# Editing a nanobody against a Chloroflexota N-acetyltransferase

The surface in question belongs to an N-acetyltransferase from Chloroflexota and comprises a strand, a helix and nearby loops. The binder is a 119-residue nanobody. All structures and binding outcomes here are predictions from a computer model, not measurements.

Target sequence (possibly one domain of the protein): MGLLLHQQLETDRTLVTPLASEIAQGMIDRDGTLLEKESRLRFPQPFQVPPMMDDFLPAVIQRLQYQPEQVGWWDWLFFDKATRNVLGSIGVGGPPDEAGGVGMAYSVYSHYENQGYTKEAALAVTDWILARSRCE

Starting nanobody: QVQLVESGGGLVQPGGSLRLSCAASGFTLSNYDMYWVRQAPGKGPEWLSHMNSYDGSTKYTDSVKGRFTISRDNAKNTLYLQMNSLKPDDTAVYYCVALNDGRYGFLYWGQGTQVTVSS

Predicted structure:
């Protein structure tokens, strides 16, 4: 029915999903109406790309095009389970570095700040990353 | 550059004690919620302990409550996990995690530090 989302992580209030290339392209195009229709996610009105995400969208598309197995090691969206309102984004800095370290940055639309959403989503992504990085 | 570096792991006999350290650089540790997380072979991550950024209050999961103590030294910008009465089931890689609930934030962890409890 809409754009295919990858594996979702579930928290108490949110779903957290790796950013699909089609969603990233829709954000680049600023086509919020089509993006909402195809993804069934709700974005702010007027349309805004999640904070801090805009400059990274082309790179995410390119990386997933060439290395699709790296899904989950770059950008994620998190949204409210009930309303499907997009709350914010999480950017992972790629697979573990030479020292085995992984970093991430996260942001949330301003009116969702300080409500624990970022904590829920970031901890879920951390759980996912730790489970996958043990094999090295 | 923001970093968290875990250390202090090692091999210890059942019933022994160990203190883990998590040195933070590039940010002020006391401004963040701090967590200890461990991951045993073949199991998912287990979130053990939390220290609240505002008032320093602490919480523990049932499996470690009474045996482990989270603490920090703000002058050294370092978080600690004192682990007492260690059991073979405590064998895992231990990570520290820093997080806030603001509009923007960072979370980083390194390779972790290995704790092995074995006779």
């Amino acid at each position: 029915m809409g754009l295919l989302l990858h594996q979702q992580l579930e928290t108490d209030r949110t779903l957290v999903t790796p950013l699909a290339s089609e969603i990233a392209q829709g954000m680049i195009d600023r086509d919020g109406t089509l993006l909402e229709k195809e993804s069934r996610l709700r974005f702010p009105q007027p349309f805004q790309v999640p904070p801090m995400m805009d400059d990274f969208l082309p790179a995410v598309i390119q990386r997933l095009q060439y290395q699709p197995e790296q899904v989950g090691w770059w950008d994620w969206l998190f949204f409210d389970k009930a309303t499907r309102n997009v709350l914010g984004s999480i950017g992972v800095g790629g697979p573990p570095d030479e020292a085995g370290g992984v970093g991430m940055a996260y942001s949330v639309y301003s009116h969702y700040e300080n409500q624990g959403y970022t904590k829920e989503a970031a901890l879920a992504v951390t759980d996912w990353i730790l489970a996958r990085s043990r094999c090295e | 550059q923001v970093q968290l570096v875990e250390s202090g792991g090692g091999l210890v006999q059942p019933g022994g004690s160990l203190r883990l350290s998590c040195a933070a650089s590039g940010f002020t540790l006391s401004n963040y919620d701090m967590y200890w997380v461990r991951q045993a072979p073949g199991k998912g991550p287990e979130w053990l302990s939390h220290m609240n950024s505002y008032d320093g209050s602490t919480k523990y999961t049932d499996s470690v409550k009474g045996r482990f103590t989270i603490s920090r030294d703000n002058a050294k910008n370092t978080l600690y996990l004192q682990m007492n009465s260690l059991k073979p089931d405590d064998t895992a890689v231990y990570y520290c995690v820093a997080l806030n609930d603001g509009r923007y934030g960072f979370l980083y962890w390194g390779q972790g530090t290995q704790v092995t409890v074995s006779s």

Numbering runs sequentially along each chain, without an antibody scheme. The starting nanobody has no reliable predicted position on the target. Each candidate is made by editing the best design so far and is compared with it.

## Arg103Gly and Gly105Asn

Problem: What happens when the binder's third hypervariable loop, CDR3, receives Arg103Gly and Gly105Asn?

Solution: The modelled interaction gets weaker. Neither version docks convincingly, so there are no contacts to explain the difference. The starting design stays.

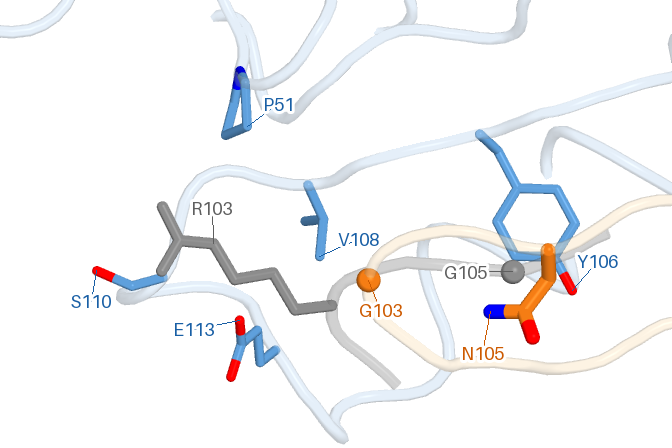
Arg103Gly and Gly105Asn near target Tyr106, Val108, Ser110 and Glu113, with old side chains gray, new ones orange and target residues blue. Only one of the repeated predictions is pictured each time, with dashes for its possible hydrogen bonds; the description keeps to bonds found in a majority of the models.

## Met34Ser and Leu99Met

Problem: How does the binder fare with Met34Ser in CDR1 and Leu99Met in CDR3?

Solution: The modelled interaction becomes much stronger, and both edits are carried forward. The nanobody now has a defined position, with its Met99 resting against Lys119 and Leu123 of the target helix. Flexible, nonpolar methionine plausibly suits the leucine and the lysine's hydrocarbon stem. Binder Ser34 makes no lasting contact but could influence loop shape, so neither edit can take the credit alone.

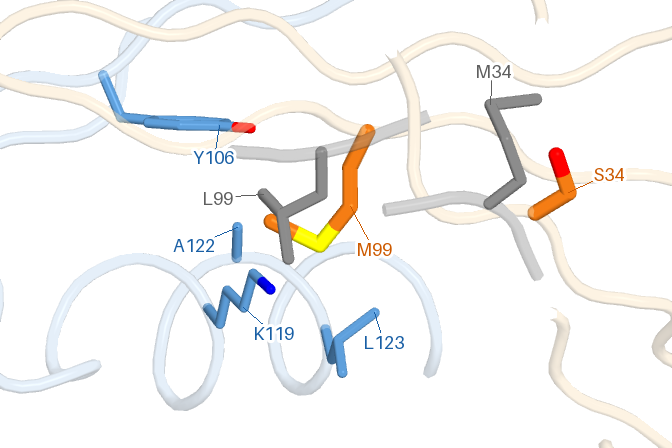
Leu99Met and Met34Ser, with target Tyr106, Lys119, Ala122 and Leu123.

## Arg103Leu and Leu107Ile

Problem: What follows from combining Arg103Leu and Leu107Ile in CDR3?

Solution: This pair weakens the modelled interaction and is dropped. Binder Arg103 lies against target Glu113, whereas leucine touches target Ser110 and forms a backbone hydrogen bond with target Val108. Binder Ile107 keeps its backbone bond to target Met104 and its packing on Met104 and Tyr106, but loses the helix residues Ala122 and Thr126.

Elsewhere, binder Asn100 gains a hydrogen bond to target Tyr106 while binder Phe106 loses one, among other shifts. Removing a positive charge and branching a side chain close to the backbone could each be costly, and this candidate cannot separate them.

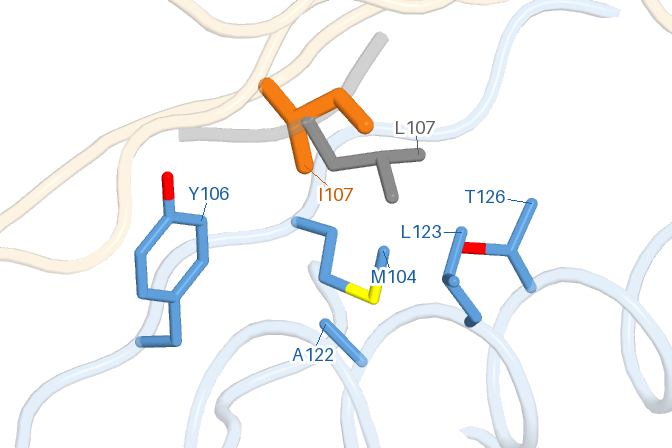
Leu107Ile, with target Met104, Tyr106, Ala122, Leu123 and Thr126.

## Phe106Arg

Problem: What does Phe106Arg do in CDR3?

Solution: The modelled interaction weakens sharply, so phenylalanine stays. Binder Phe106 covers Ala105 on the target strand, and its backbone hydrogen-bonds to target Tyr106. With arginine, no dependable placement is found. A charged group is probably a poor replacement for a flat, nonpolar ring over alanine's methyl group.

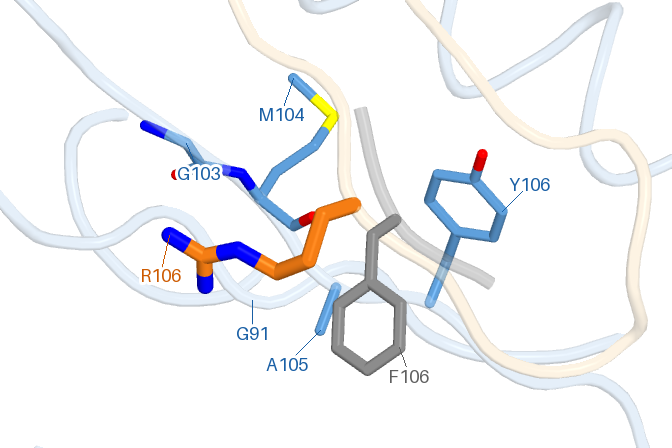
Phe106Arg laid onto the earlier design's pose, with target Gly103, Met104, Ala105 and Tyr106.

## Tyr108Arg

Problem: How does the complex respond to Tyr108Arg near the end of CDR3?

Solution: The result is a far weaker modelled interaction, and the edit is discarded. Binder Tyr108 only grazes target Val102 and Gly103, yet with arginine the docking becomes uncertain. Such light contact does not explain so large a loss. The ring may help support the loop's shape.

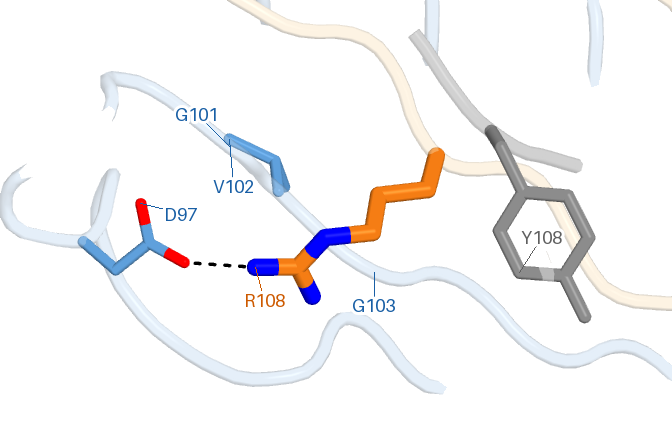
Tyr108Arg, with target Asp97, Gly101, Val102 and Gly103.

## Tyr108Thr

Problem: What about a small, uncharged residue at the same position, Tyr108Thr?

Solution: Again the modelled interaction gets much weaker, and tyrosine is retained. The slight contact with target Val102 and Gly103 gives way to a complex with no settled arrangement. Since arginine and threonine differ in both size and charge, the likeliest common cause is loss of the tyrosine itself.

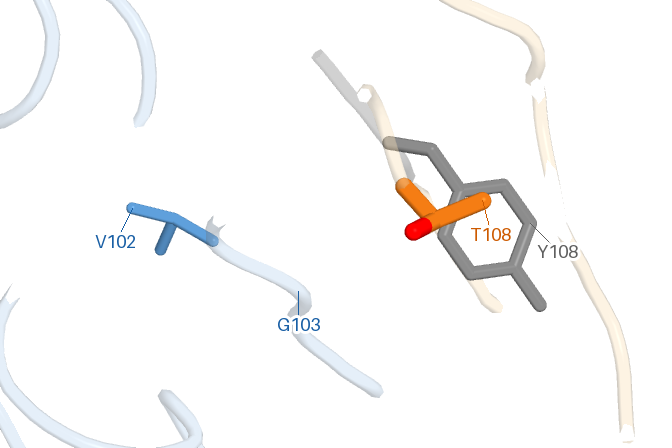
Tyr108Thr, with target Val102 and Gly103.

## Leu107Ala

Problem: What is the effect of Leu107Ala in CDR3?

Solution: The modelled interaction gets stronger, making this the best design so far. Binder Ala107 keeps the backbone bond and packing with target Met104, while giving up leucine's contacts with target Tyr106, Ala122 and Thr126. Meanwhile binder Met99 reaches target Ala122, and the backbone of binder Gly102 bonds to target Thr118.

A smaller side chain may let the loop settle against the helix. That reading also fits the earlier isoleucine candidate, which keeps the bulk. The backbone seems to do the main work at this position.

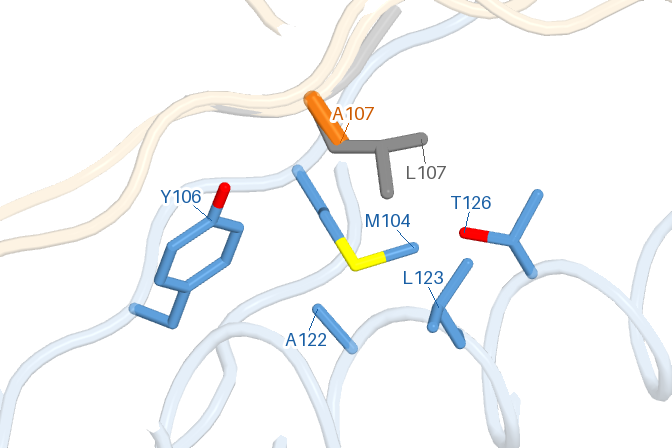
Leu107Ala, with target Met104, Tyr106, Ala122, Leu123 and Thr126.

## Gly102Asp and Phe106Ile

Problem: How do Gly102Asp and Phe106Ile, both in CDR3, affect the design?

Solution: Together they make the modelled interaction much weaker, and neither is kept. Binder Gly102 has a backbone bond to target Thr118, which aspartate only brushes. Binder Ile106 preserves the backbone bond to target Tyr106 but no longer covers target Ala105. Binder Val97 and Trp109 also lose packing on target Thr126 and Gly103, respectively.

The loop may need glycine's freedom to turn, or phenylalanine's ring, as the arginine candidate at 106 also suggests. Their shares of the loss are unknown.

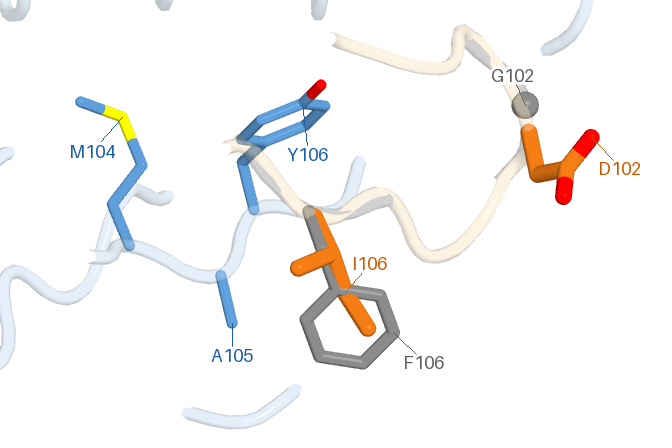
Phe106Ile and Gly102Asp, with target Met104, Ala105 and Tyr106.

## Val97Thr

Problem: What comes of Val97Thr at the base of CDR3?

Solution: A weaker modelled interaction results, so valine remains. Binder Val97 sits against Thr126 on the target helix, while threonine, similar in shape but polar, holds no consistent contact. Binder Asp101 and Gly102 lose their hydrogen bonds to target Thr118, and binder Trp47 leaves target Asp127. New packing by binder Asp101 and Tyr108 apparently does not compensate. The spot seems to prefer a compact, nonpolar group.

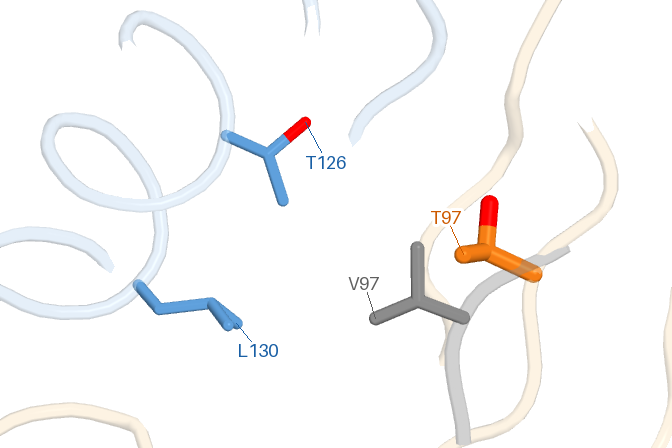
Val97Thr, with target Thr126 and Leu130.

## Arg103Glu

Problem: What happens when Arg103Glu reverses a charge in CDR3?

Solution: The modelled interaction is far weaker, and the edit is set aside. In the best design so far, binder Arg103 pairs its backbone with target Val108 and lies along target Ser110 and Glu113. The glutamate version cannot be placed reliably. Repulsion from target Glu113 may contribute, though the earlier candidates with neutral residues here suggest that simply losing arginine could matter too.

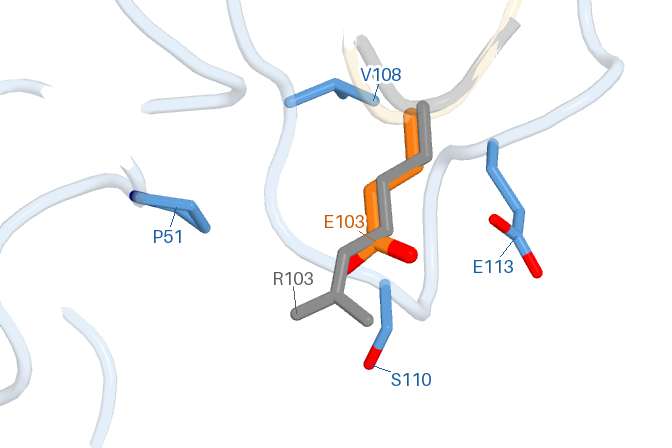
Arg103Glu, with target Pro51, Val108, Ser110 and Glu113.

## Val97Tyr

Problem: How does an aromatic ring at the base of CDR3, Val97Tyr, compare?

Solution: It weakens the modelled interaction, and valine again stays. Tyrosine keeps the packing on target Thr126, adds a hydrogen bond to it and reaches target Leu123. However, although binder Met99 gains target Tyr106, it loses target Ala122, and binder Gly102 loses its bond to target Thr118.

The ring may displace the loop from the helix. As with threonine, a departure from compact, nonpolar valine disturbs contacts further along, and added local contacts do not ensure a gain.

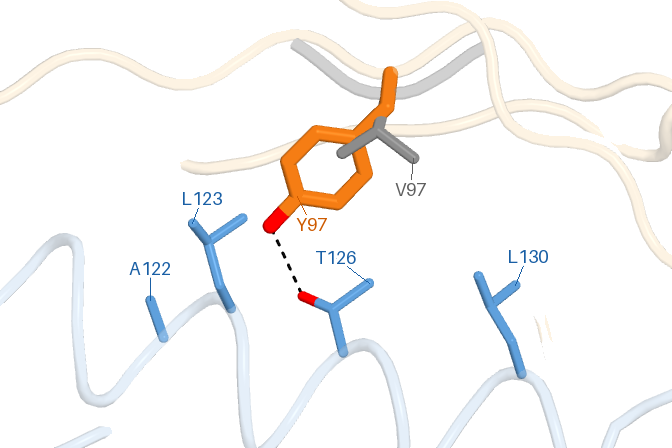
Val97Tyr, with target Ala122, Leu123, Thr126 and Leu130.

## Asn100Thr

Problem: What does exchanging one polar CDR3 residue for another, Asn100Thr, bring?

Solution: The modelled interaction strengthens, and this becomes the best design so far. Binder residue 100 makes the same backbone bond to target Tyr106 before and after. What changes is its neighbour, binder Asp101, which gains a hydrogen bond to the backbone of target Lys119. Threonine's branched side chain may restrict the loop in a way that positions this aspartate.

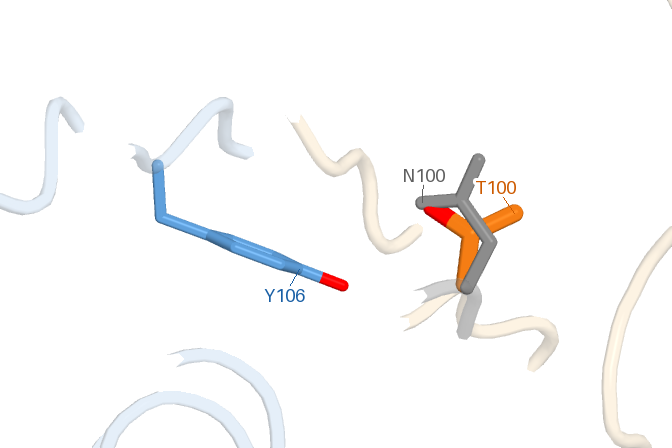
Asn100Thr, with target Tyr106.

## Tyr104Pro and Gly105Ser

Problem: What is the result of Tyr104Pro with Gly105Ser in the middle of CDR3?

Solution: The pair greatly weakens the modelled interaction and is not adopted. Binder Tyr104 packs against target Met52 and Ser107, and binder Gly105 pairs backbone to backbone with target Tyr106. After the edits, the nanobody has no convincing position. Proline removes the aromatic ring and constrains the backbone, while serine adds a side chain where the chains run close. Either could disrupt pairing with the strand.

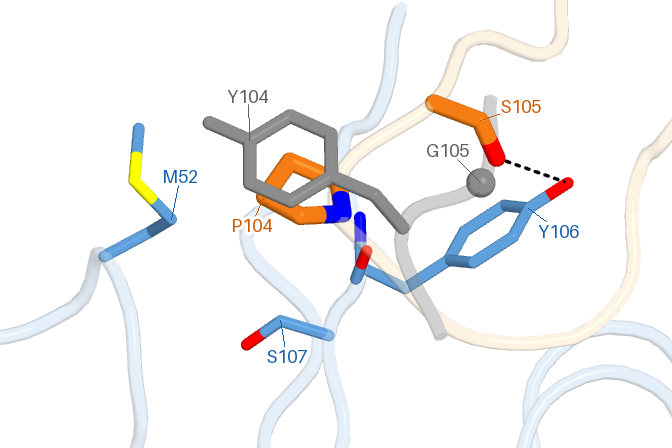
Gly105Ser and Tyr104Pro, with target Met52, Tyr106 and Ser107.

## Arg103Gly

Problem: What does Arg103Gly do by itself in CDR3?

Solution: The modelled interaction becomes much weaker, so arginine stays. Binder Arg103 has a backbone bond with target Val108 and packs along Val108, Ser110 and Glu113, whereas the glycine version docks unreliably. Glycine could in principle make that bond and brings no repelling charge. The loss therefore points to arginine's side chain, probably its reach and its positive charge near the target glutamate.

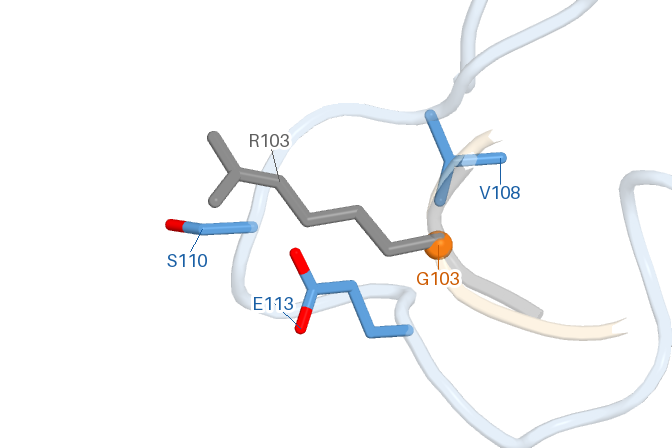
Arg103Gly, with target Val108, Ser110 and Glu113.

## Arg103Tyr and Tyr104Leu

Problem: How does CDR3 respond to Arg103Tyr together with Tyr104Leu?

Solution: The modelled interaction gets far weaker, and both edits are dropped. Binder Tyr103 retains the backbone bond with target Val108 and touches target Pro51 and Glu113, but loses packing on Val108 and Ser110. Binder Leu104 keeps target Met52 but loses target Ser107. The bond from binder Asp101 to target Lys119 also disappears. Both replacements may fit the strand less well, though their effects cannot be separated.

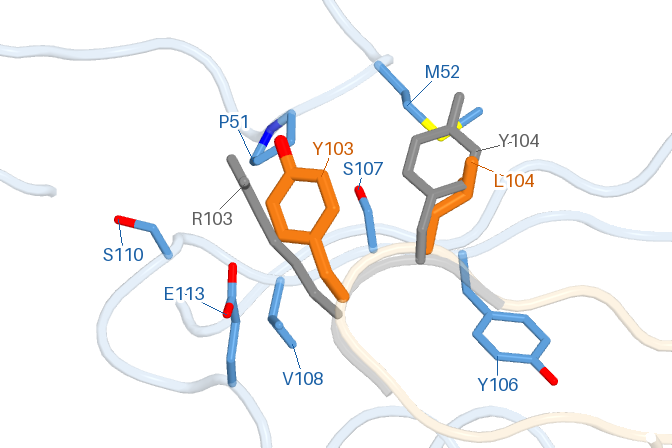
Arg103Tyr and Tyr104Leu, with target Pro51, Met52, Ser107, Val108, Ser110 and Glu113.

## What this target wants from a binder

The best design overall carries Met34Ser, Leu99Met, Asn100Thr and Leu107Ala. Its modelled interaction is far stronger than the starting design's, and its interface is predicted with confidence.

Final nanobody: QVQLVESGGGLVQPGGSLRLSCAASGFTLSNYDSYWVRQAPGKGPEWLSHMNSYDGSTKYTDSVKGRFTISRDNAKNTLYLQMNSLKPDDTAVYYCVAMTDGRYGFAYWGQGTQVTVSS

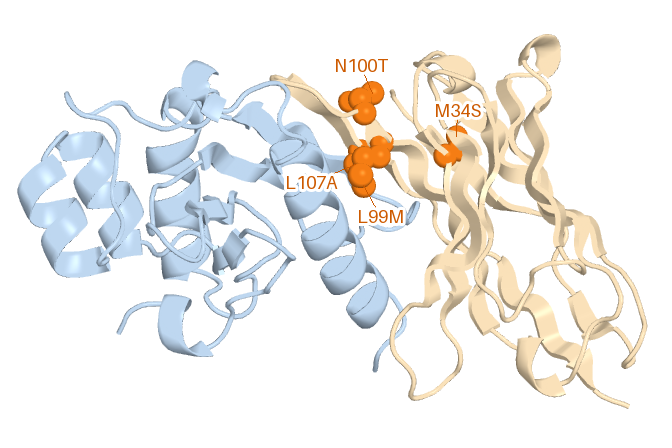
The whole final complex, with the target pale blue, the binder pale orange and side chains that differ from the start as orange spheres.

The predictions favor a binder that runs alongside the target strand, with the backbones of binder Arg103, Gly105, Ala107 and Trp109 bonding to target Val108, Tyr106, Met104 and Val102, respectively. Along this stretch they favor arginine at binder position 103, a small side chain at 107 and tyrosine at 108. The rings at 104 and 106 and the glycines at 102 and 105 also look worth keeping, although only 106 is tested alone.

Against the target helix, they favor compact, nonpolar Val97 on the binder, followed by Met99, with Thr100 next to Asp101. Binder Asp101 hydrogen-bonds to target Thr118 and Lys119, and binder Asp33 forms a salt bridge with that lysine. Binder Tyr35, Val37, Pro45, Trp47 and Tyr95 cover the helix from target Leu123 to Ala131, though no candidate edits them.

The predictions argue against replacing binder Arg103, putting arginine at 106, removing the ring at 108, or making 97 polar or bulky. Above all, they favor side chains that appear to let CDR3 meet both strand and helix, even when those side chains touch less of the target themselves.